# Shaping a nanobody loop against a RelE/StbE family toxin

A lysine on one of the target's helices gives this site its character, offering both a positive tip and a greasy stem beside a patch of isoleucines. The target is a bacterial type II toxin-antitoxin mRNA interferase of the RelE/StbE family, and the binder is a 124-residue nanobody. Nothing here has been tested at the bench: all structures and binding effects come from a model.

Target sequence: MKIISIKISSHYAKTFDCLPQRAQRKAIEKIKVFQENPFDLSLRTHPLSGKEYKTWAFWIDFRYRIKFFFLSEREVLFLEAGTHSIYK

Starting nanobody: QVQLVESGGGLVQAGGSLRLSCAASERPISDYTMGWFRQAPGKEREFVAAISRSGGSTDYADSVKGRFTISRDNNKNTISLQMNSLKPEDTAVYYCAASSLIVLASREKFYDHWGQGTQVTVSS

Here is the predicted structure of the unmutated complex.
Amino acid sequence: MKIISIKISSHYAKTFDCLPQRAQRKAIEKIKVFQENPFDLSLRTHPLSGKEYKTWAFWIDFRYRIKFFFLSEREVLFLEAGTHSIYK
Amino acid sequence: QVQLVESGGGLVQAGGSLRLSCAASERPISDYTMGWFRQAPGKEREFVAAISRSGGSTDYADSVKGRFTISRDNNKNTISLQMNSLKPEDTAVYYCAASSLIVLASREKFYDHWGQGTQVTVSS
């Protein structure tokens, strides 16, 4: 199911800029996959638990992730980009 | 692939107005987030304005806010940039760009397709 809206927070924008350039390029590729199908197997999209209730993450690569939540079935808000530490 | 051609550039006196147009072909612009960038001689290309696929959201560089207006006409497959109160520092080659991302982007790395540019010169 296609995503029709991606909103970003100012925190996401700042954390994305802090990624290494190669990870930023890979993130752009993965976001294109995400907007066509957020559950594409290559993304390894998964819910987060604990105090991150109702938040999700998908892989940029083995090291980097994007944290987001669903505003609706087809709308998302990107919260943060970074290593697995963004799950906290 | 979408192809983009800018037009409407030229010489204008400071304080004047100019309207740039970007015609798209091969693909509908309704599939793209669209942007305008500019590059002055000896400087890096910089963001000017962007507009979402629906036209419901826009973003502008601080240096052009209140003076420039981006618009899109998906039926005519065109994007426009209305430039008012032009200053000599607005002198640059202006580029139309398209992104397959639905995020409203202000950085050139997010744009996949680019026009060849149109020169705008603002005389003092």
């Amino acid at each position: 199911m296609k995503i029709i809206s991606i909103k970003i927070s100012s925190h996401y924008a700042k954390t994305f800029d802090c990624l290494p350039q190669r990870a930023q390029r890979k993130a752009i590729e993965k976001i294109k996959v995400f907007q066509e199908n957020p559950f594409d197997l290559s993304l390894r999209t998964h819910p987060l638990s604990g105090k991150e209730y109702k938040t999700w993450a998908f892989w940029i690569d083995f090291r980097y992730r994007i944290k987001f939540f669903f505003l609706s079935e087809r709308e998302v808000l990107f919260l943060e980009a970074g290593t697995h530490s963004i799950y906290k | 692939q979408v192809q983009l051609v800018e037009s409407g550039g030229g010489l204008v006196q400071a304080g004047g107005s100019l309207r740039l147009s970007c015609a798209a072909s091969e693909r509908p612009i309704s599939d793209y987030t669209m942007g305008w960038f500019r590059q002055a001689p000896g400087k890096e290309r910089e963001f000017v304005a962007a507009i979402s696929r629906s036209g419901g959201s826009t973003d502008y560089a601080d240096s052009v806010k209140g003076r420039f207006t981006i618009s899109r006409d998906n039926n005519k497959n065109t994007i426009s940039l209305q430039m008012n109160s032009l200053k000599p520092e607005d002198t640059a080659v202006y580029y139309c760009a398209a992104s397959s991302l639905i995020v409203l982007a202000s950085r050139e790395k997010f744009y996949d397709h680019w026009g060849q540019g149109t020169q705008v010169t603002v005389s003092s």

Residues are numbered sequentially along each chain, not by an antibody scheme. The nanobody engages the target through its CDR3 loop, from Ser100 to Asp112. This loop lies across a strand carrying the target's Ile6 and helices carrying Phe16, Asp17, Ile28, Ile31 and that lysine, Lys32. Each round alters the best design so far, called the working design.

## Round 1: Position 101

Phenylalanine in place of the binder's Leu101 is predicted to weaken binding. The leucine rests on the target's Ile31 and Lys32, along the face of a helix. With phenylalanine, the model finds no reliable arrangement of the complex, so there are no new contacts to inspect. Both residues are hydrophobic, which suggests that the rigid ring is the wrong shape. Leucine stays.

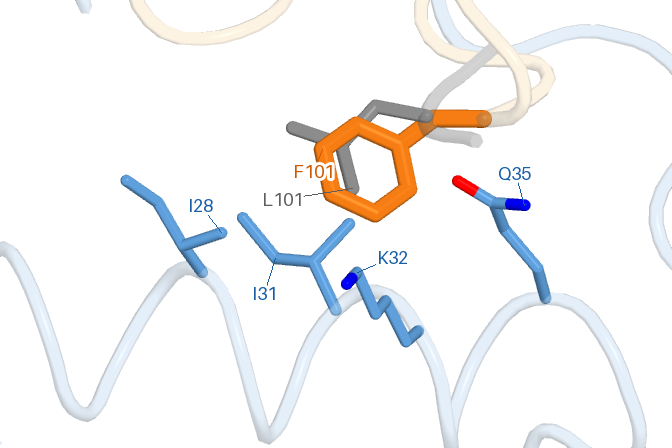
Phenylalanine in place of Leu101 near Ile28, Ile31, Lys32 and Gln35, with the old side chain gray, the new one orange and the target's residues blue. Each close-up shows one of several predicted models, with close polar atoms joined by dashes; the text counts only contacts that most of the models share.

## Round 2: Position 109

With leucine in place of Lys109, the nanobody is predicted to bind better. The lysine hydrogen-bonds to the target's Gln21 and Gln24 and leans on Ile28. Leucine gives up those bonds and lies against Gln24, Arg25 and Ile28. Exposed hydrogen bonds often earn little because water competes for them, so nonpolar packing is plausibly the better trade, especially as it removes a positive charge near Arg25. Leu109 joins the working design.

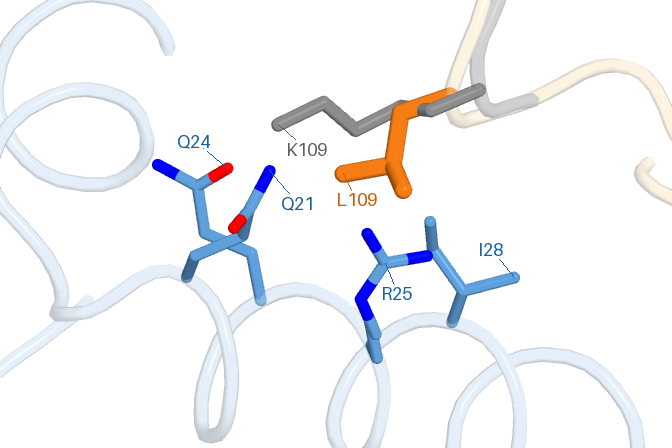
Leucine in place of Lys109, with the target's Gln21, Gln24, Arg25 and Ile28.

## Round 3: Position 107

The calculation strongly disfavors methionine in place of Arg107. The arginine forms a salt bridge with the target's Asp17 and a hydrogen bond to Gln24. Methionine is long and flexible but lacks the charged head that makes these contacts, and the variant has no dependable pose. Losing that polar anchor is the likely cause, and arginine is retained.

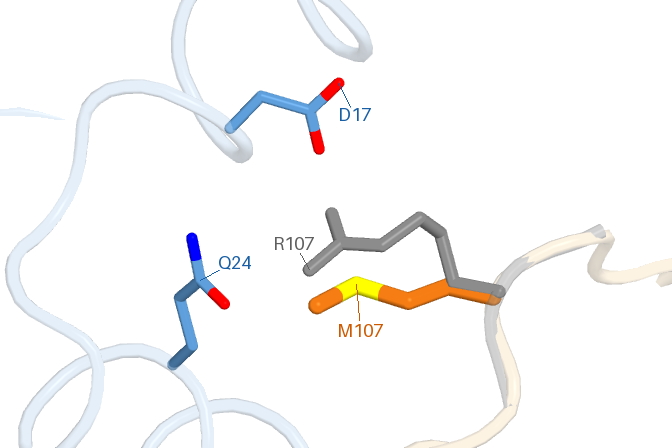
Methionine in place of Arg107, laid onto the earlier design's pose beside the target's Asp17 and Gln24.

## Round 4: Position 102

Valine in place of Ile102 makes the nanobody more likely to bind, by the model. The isoleucine touches the target from Ile3 through Ile6, as well as Gln35, to which it also makes a backbone hydrogen bond. Valine keeps everything except the Ile3 contact, while the binder's Leu109 slips away from Arg25. These losses do not explain the gain, though a shorter branched side chain may sit more comfortably against the strand. Val102 is carried forward.

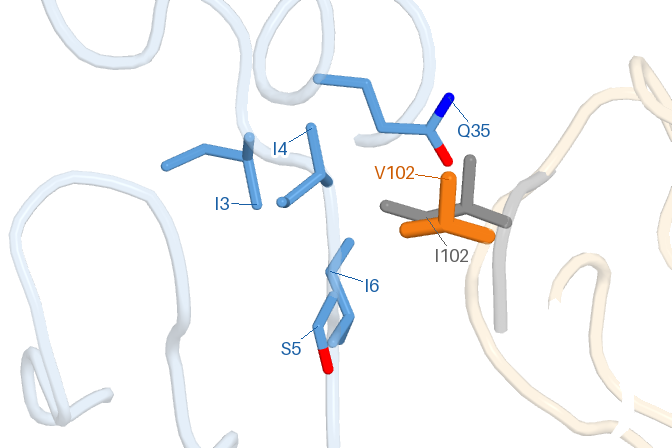
Valine in place of Ile102, with the target's Ile3 to Ile6 and Gln35.

## Round 5: Position 101

Phenylalanine in place of Leu101, now alongside Val102 and Leu109, is predicted to bind far worse. The leucine's fit against the target's Ile31 and Lys32 again gives way to a complex the model cannot place with confidence. A smaller neighbor at 102 apparently makes no room for the ring, and the change is dropped.

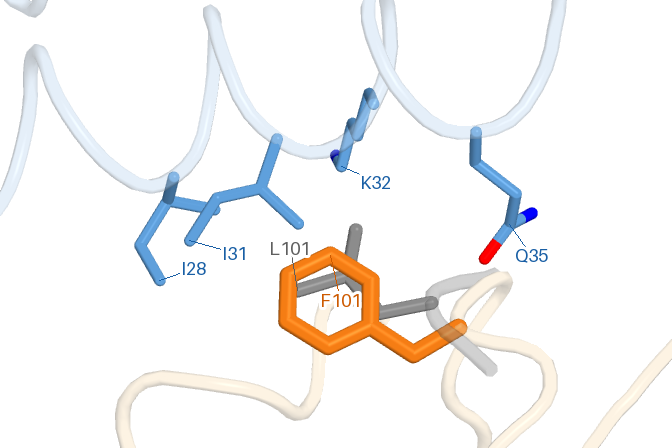
Phenylalanine in place of Leu101, with the target's Ile28, Ile31, Lys32 and Gln35.

## Round 6: Position 102

Serine in place of Val102 is predicted to weaken binding sharply. Serine is well connected, with hydrogen bonds to the target's Gln35 and to the backbone of Ile4 and Ile6. Yet of valine's packing on Ile4, Ser5, Ile6 and Gln35, only the Ser5 contact survives. The added polar bonds seem unable to pay for the lost hydrophobic cover, so valine remains.

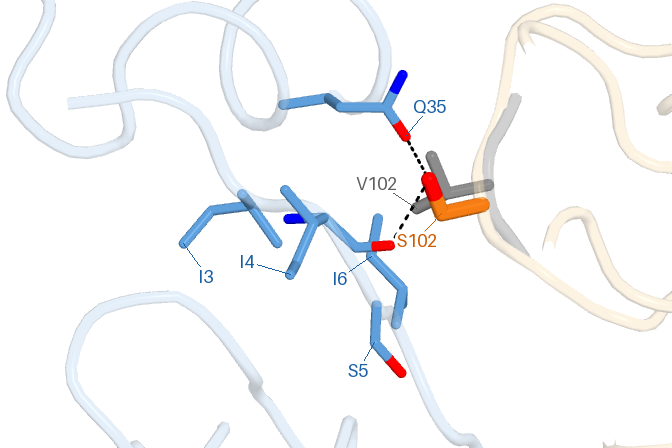
Serine in place of Val102, with the target's Ile3 to Ile6 and Gln35.

## Round 7: Position 112

Glutamate in place of Asp112 leaves predicted binding about the same. Either acid forms a salt bridge with the target's Lys32, whose flexible side chain can presumably adjust to the extra length. The working design keeps aspartate.

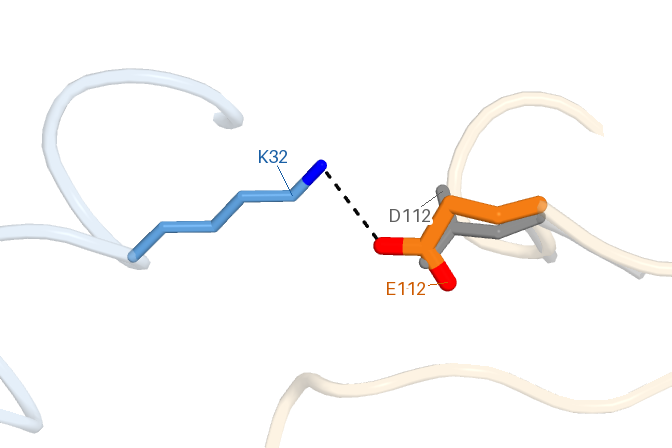
Glutamate in place of Asp112, beside the target's Lys32.

## Round 8: Positions 101 and 102

Methionine in place of Leu101, together with isoleucine in place of Val102, leaves the nanobody much less likely to bind, by the model. The original pair spans the target from Ile4 and Ile6 to Ile31 and Lys32, whereas the new pair yields no trustworthy pose. Earlier designs dock with Ile102, which casts suspicion on methionine, but this round cannot separate the two changes. Neither is kept.

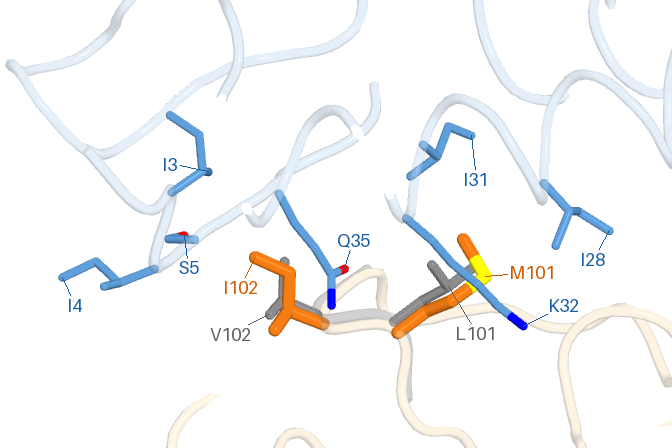
Methionine in place of Leu101 and isoleucine in place of Val102, with the target's Ile3 to Ser5, Ile28, Ile31, Lys32 and Gln35.

## Round 9: Position 103

Isoleucine in place of Val103 is favored by the calculation. Valine reaches only the target's Ile6, while isoleucine also meets Ile31, linking strand and helix. The extra carbon probably fills spare hydrophobic space. Notice that neighboring positions can have opposite preferences, since valine outdoes isoleucine at 102. The working design takes Ile103.

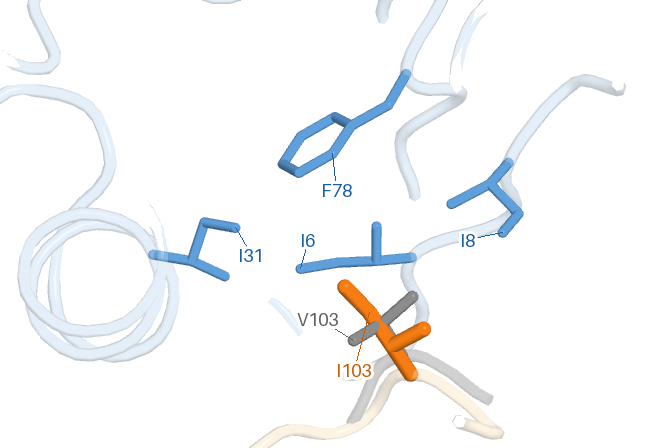
Isoleucine in place of Val103, with the target's Ile6, Ile8, Ile31 and Phe78.

## Round 10: Position 101

With tyrosine in place of Leu101, the design is predicted to bind much worse. Leucine at this stage touches the target's Ile28, Ile31 and Lys32. Tyrosine does too, adding a hydrogen bond to the backbone of Ile28, but the surrounding loop rearranges. The binder's Ser100 bonds to Lys32, Phe110 reaches Ile31, Ile103 trades Ile31 for Ile8, and Asp112 loses its salt bridge. As with phenylalanine, the ring appears to fit poorly, here at its neighbors' expense. Leucine is retained.

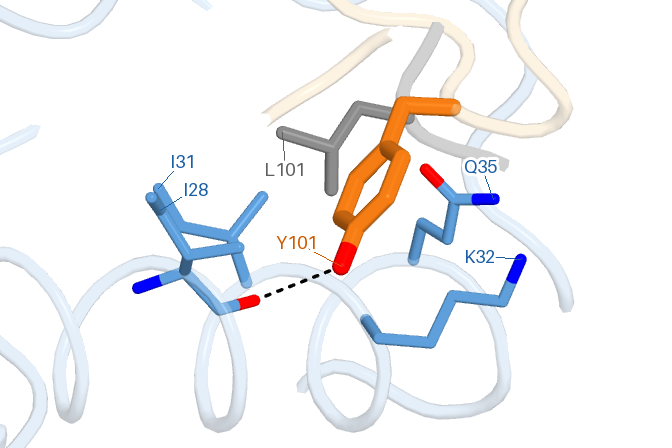
Tyrosine in place of Leu101, with the target's Ile28, Ile31, Lys32 and Gln35.

## Round 11: Position 112

The calculation disfavors asparagine in place of Asp112. The salt bridge to the target's Lys32 disappears with no lasting contact to replace it, and the binder's Leu101 loses touch with Ile28. Asparagine is nearly the same shape as aspartate, so the comparison points to charge as the useful property. Aspartate stays.

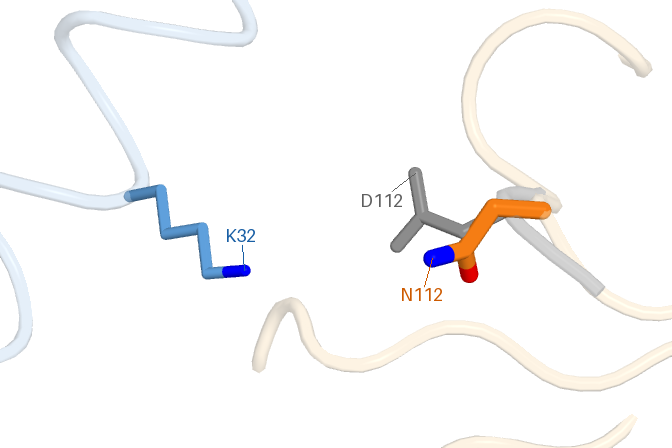
Asparagine in place of Asp112, beside the target's Lys32.

## Round 12: Positions 100 and 103

Glutamate in place of Ser100 and methionine in place of Ile103 are together predicted to strengthen binding. Glutamate preserves serine's backbone hydrogen bond to the target's Gln35 and adds a salt bridge to Lys32, alongside that of the binder's Asp112. Methionine keeps the Ile6 contact and exchanges Ile31 for Phe78, while Leu101 lets go of Ile28. Both a further acid near the lysine and a flexible, sulfur-bearing chain against an aromatic ring make chemical sense, but neither is tested alone. Both enter the working design.

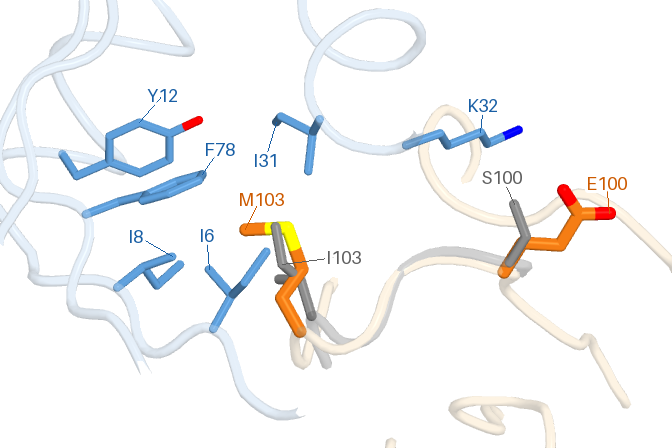
Glutamate in place of Ser100 and methionine in place of Ile103, with the target's Ile6, Ile8, Tyr12, Ile31, Lys32 and Phe78.

## Round 13: Position 107

Valine in place of Arg107 makes binding far less likely, by the model. Short and uncharged, valine loses arginine's links to the target's Asp17 and Gln24 and finds no stable partner. The binder's Leu109 regains Arg25, but Glu100 loses its salt bridge to Lys32, suggesting that the disturbance travels along the loop. The change is discarded.

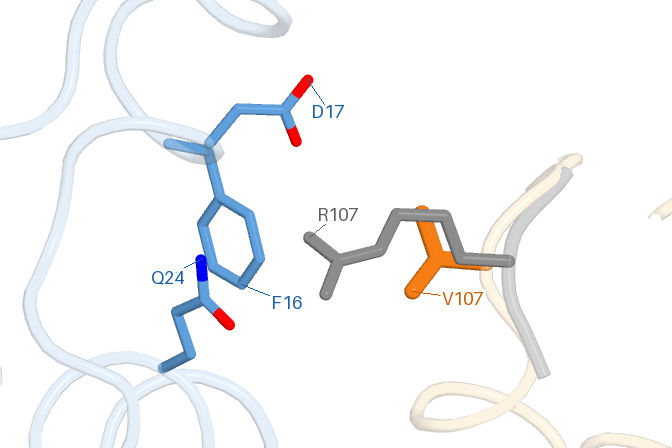
Valine in place of Arg107, with the target's Phe16, Asp17 and Gln24.

## Round 14: Position 107

Leucine in place of Arg107 is predicted to bind worse. It too forfeits the bonds to the target's Asp17 and Gln24, but it settles against Phe16, and the binder's Met103 picks up Ile31. This packing may explain why the setback is milder than with valine or methionine. Arginine keeps its place.

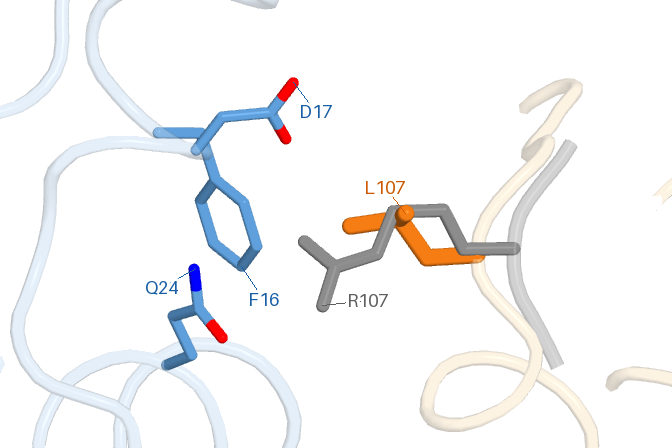
Leucine in place of Arg107, with the target's Phe16, Asp17 and Gln24.

## Round 15: Position 53

Asparagine in place of Arg53, in the binder's CDR2, makes no appreciable difference to predicted binding. Arginine only grazes the target's Gln35, and asparagine only brushes Ile4. The position seems too peripheral for this swap to matter, and the working design is unchanged.

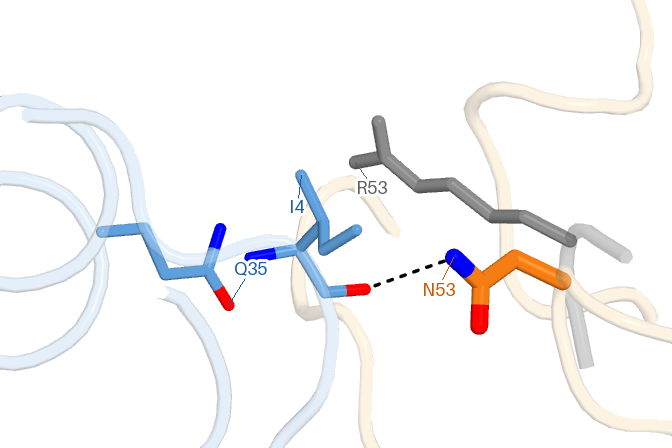
Asparagine in place of Arg53, with the target's Ile4 and Gln35.

## Round 16: Position 112

Leucine in place of Asp112 is heavily disfavored by the calculation. The salt bridge to the target's Lys32 dwindles to a glancing touch. Leucine offers the lysine's tip neither charge nor a hydrogen bond, which may be why it fares worse than asparagine. Aspartate remains.

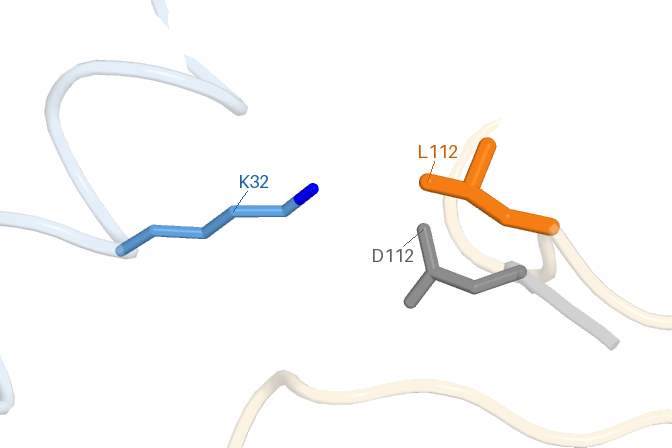
Leucine in place of Asp112, beside the target's Lys32.

## What the target asks of a binder

The best design is the one from round 12, carrying Glu100, Val102, Met103 and Leu109. It is predicted to bind far better than the starting nanobody, with a confidently modelled interface.

Final nanobody: QVQLVESGGGLVQAGGSLRLSCAASERPISDYTMGWFRQAPGKEREFVAAISRSGGSTDYADSVKGRFTISRDNNKNTISLQMNSLKPEDTAVYYCAASELVMLASRELFYDHWGQGTQVTVSS

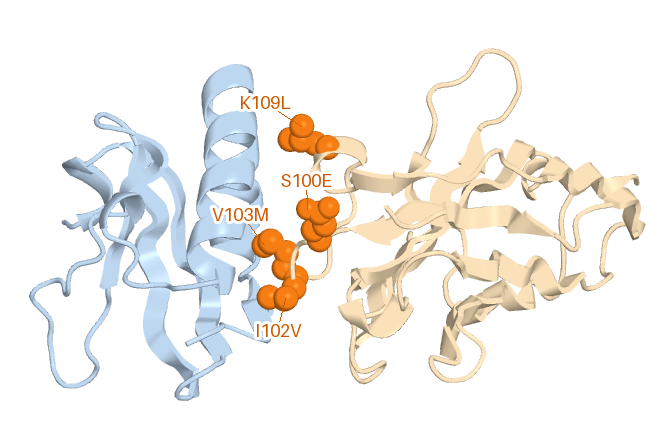
The whole final complex, with the target pale blue, the binder pale orange and the side chains that differ from the start as orange spheres.

The predictions favor a CDR3 with a closely fitted hydrophobic middle. Leucine suits binder position 101, against the target's Ile31 and Lys32. Valine suits 102, where it packs along the strand while its backbone bonds to Ile6 and Gln35. Position 103 prefers something larger than valine, either isoleucine or, in company with Glu100, methionine reaching Phe78. The binder's Leu109 and Phe110 cover Ile28, and Phe110, which is never varied, also meets Phe16.

Around this core, the model favors matched charges: arginine at 107 for the target's Asp17, and either acid at 112 for Lys32, which Glu100 also engages. It disfavors aromatic rings at 101, serine at 102, hydrophobic replacements at 107 and loss of the negative charge at 112.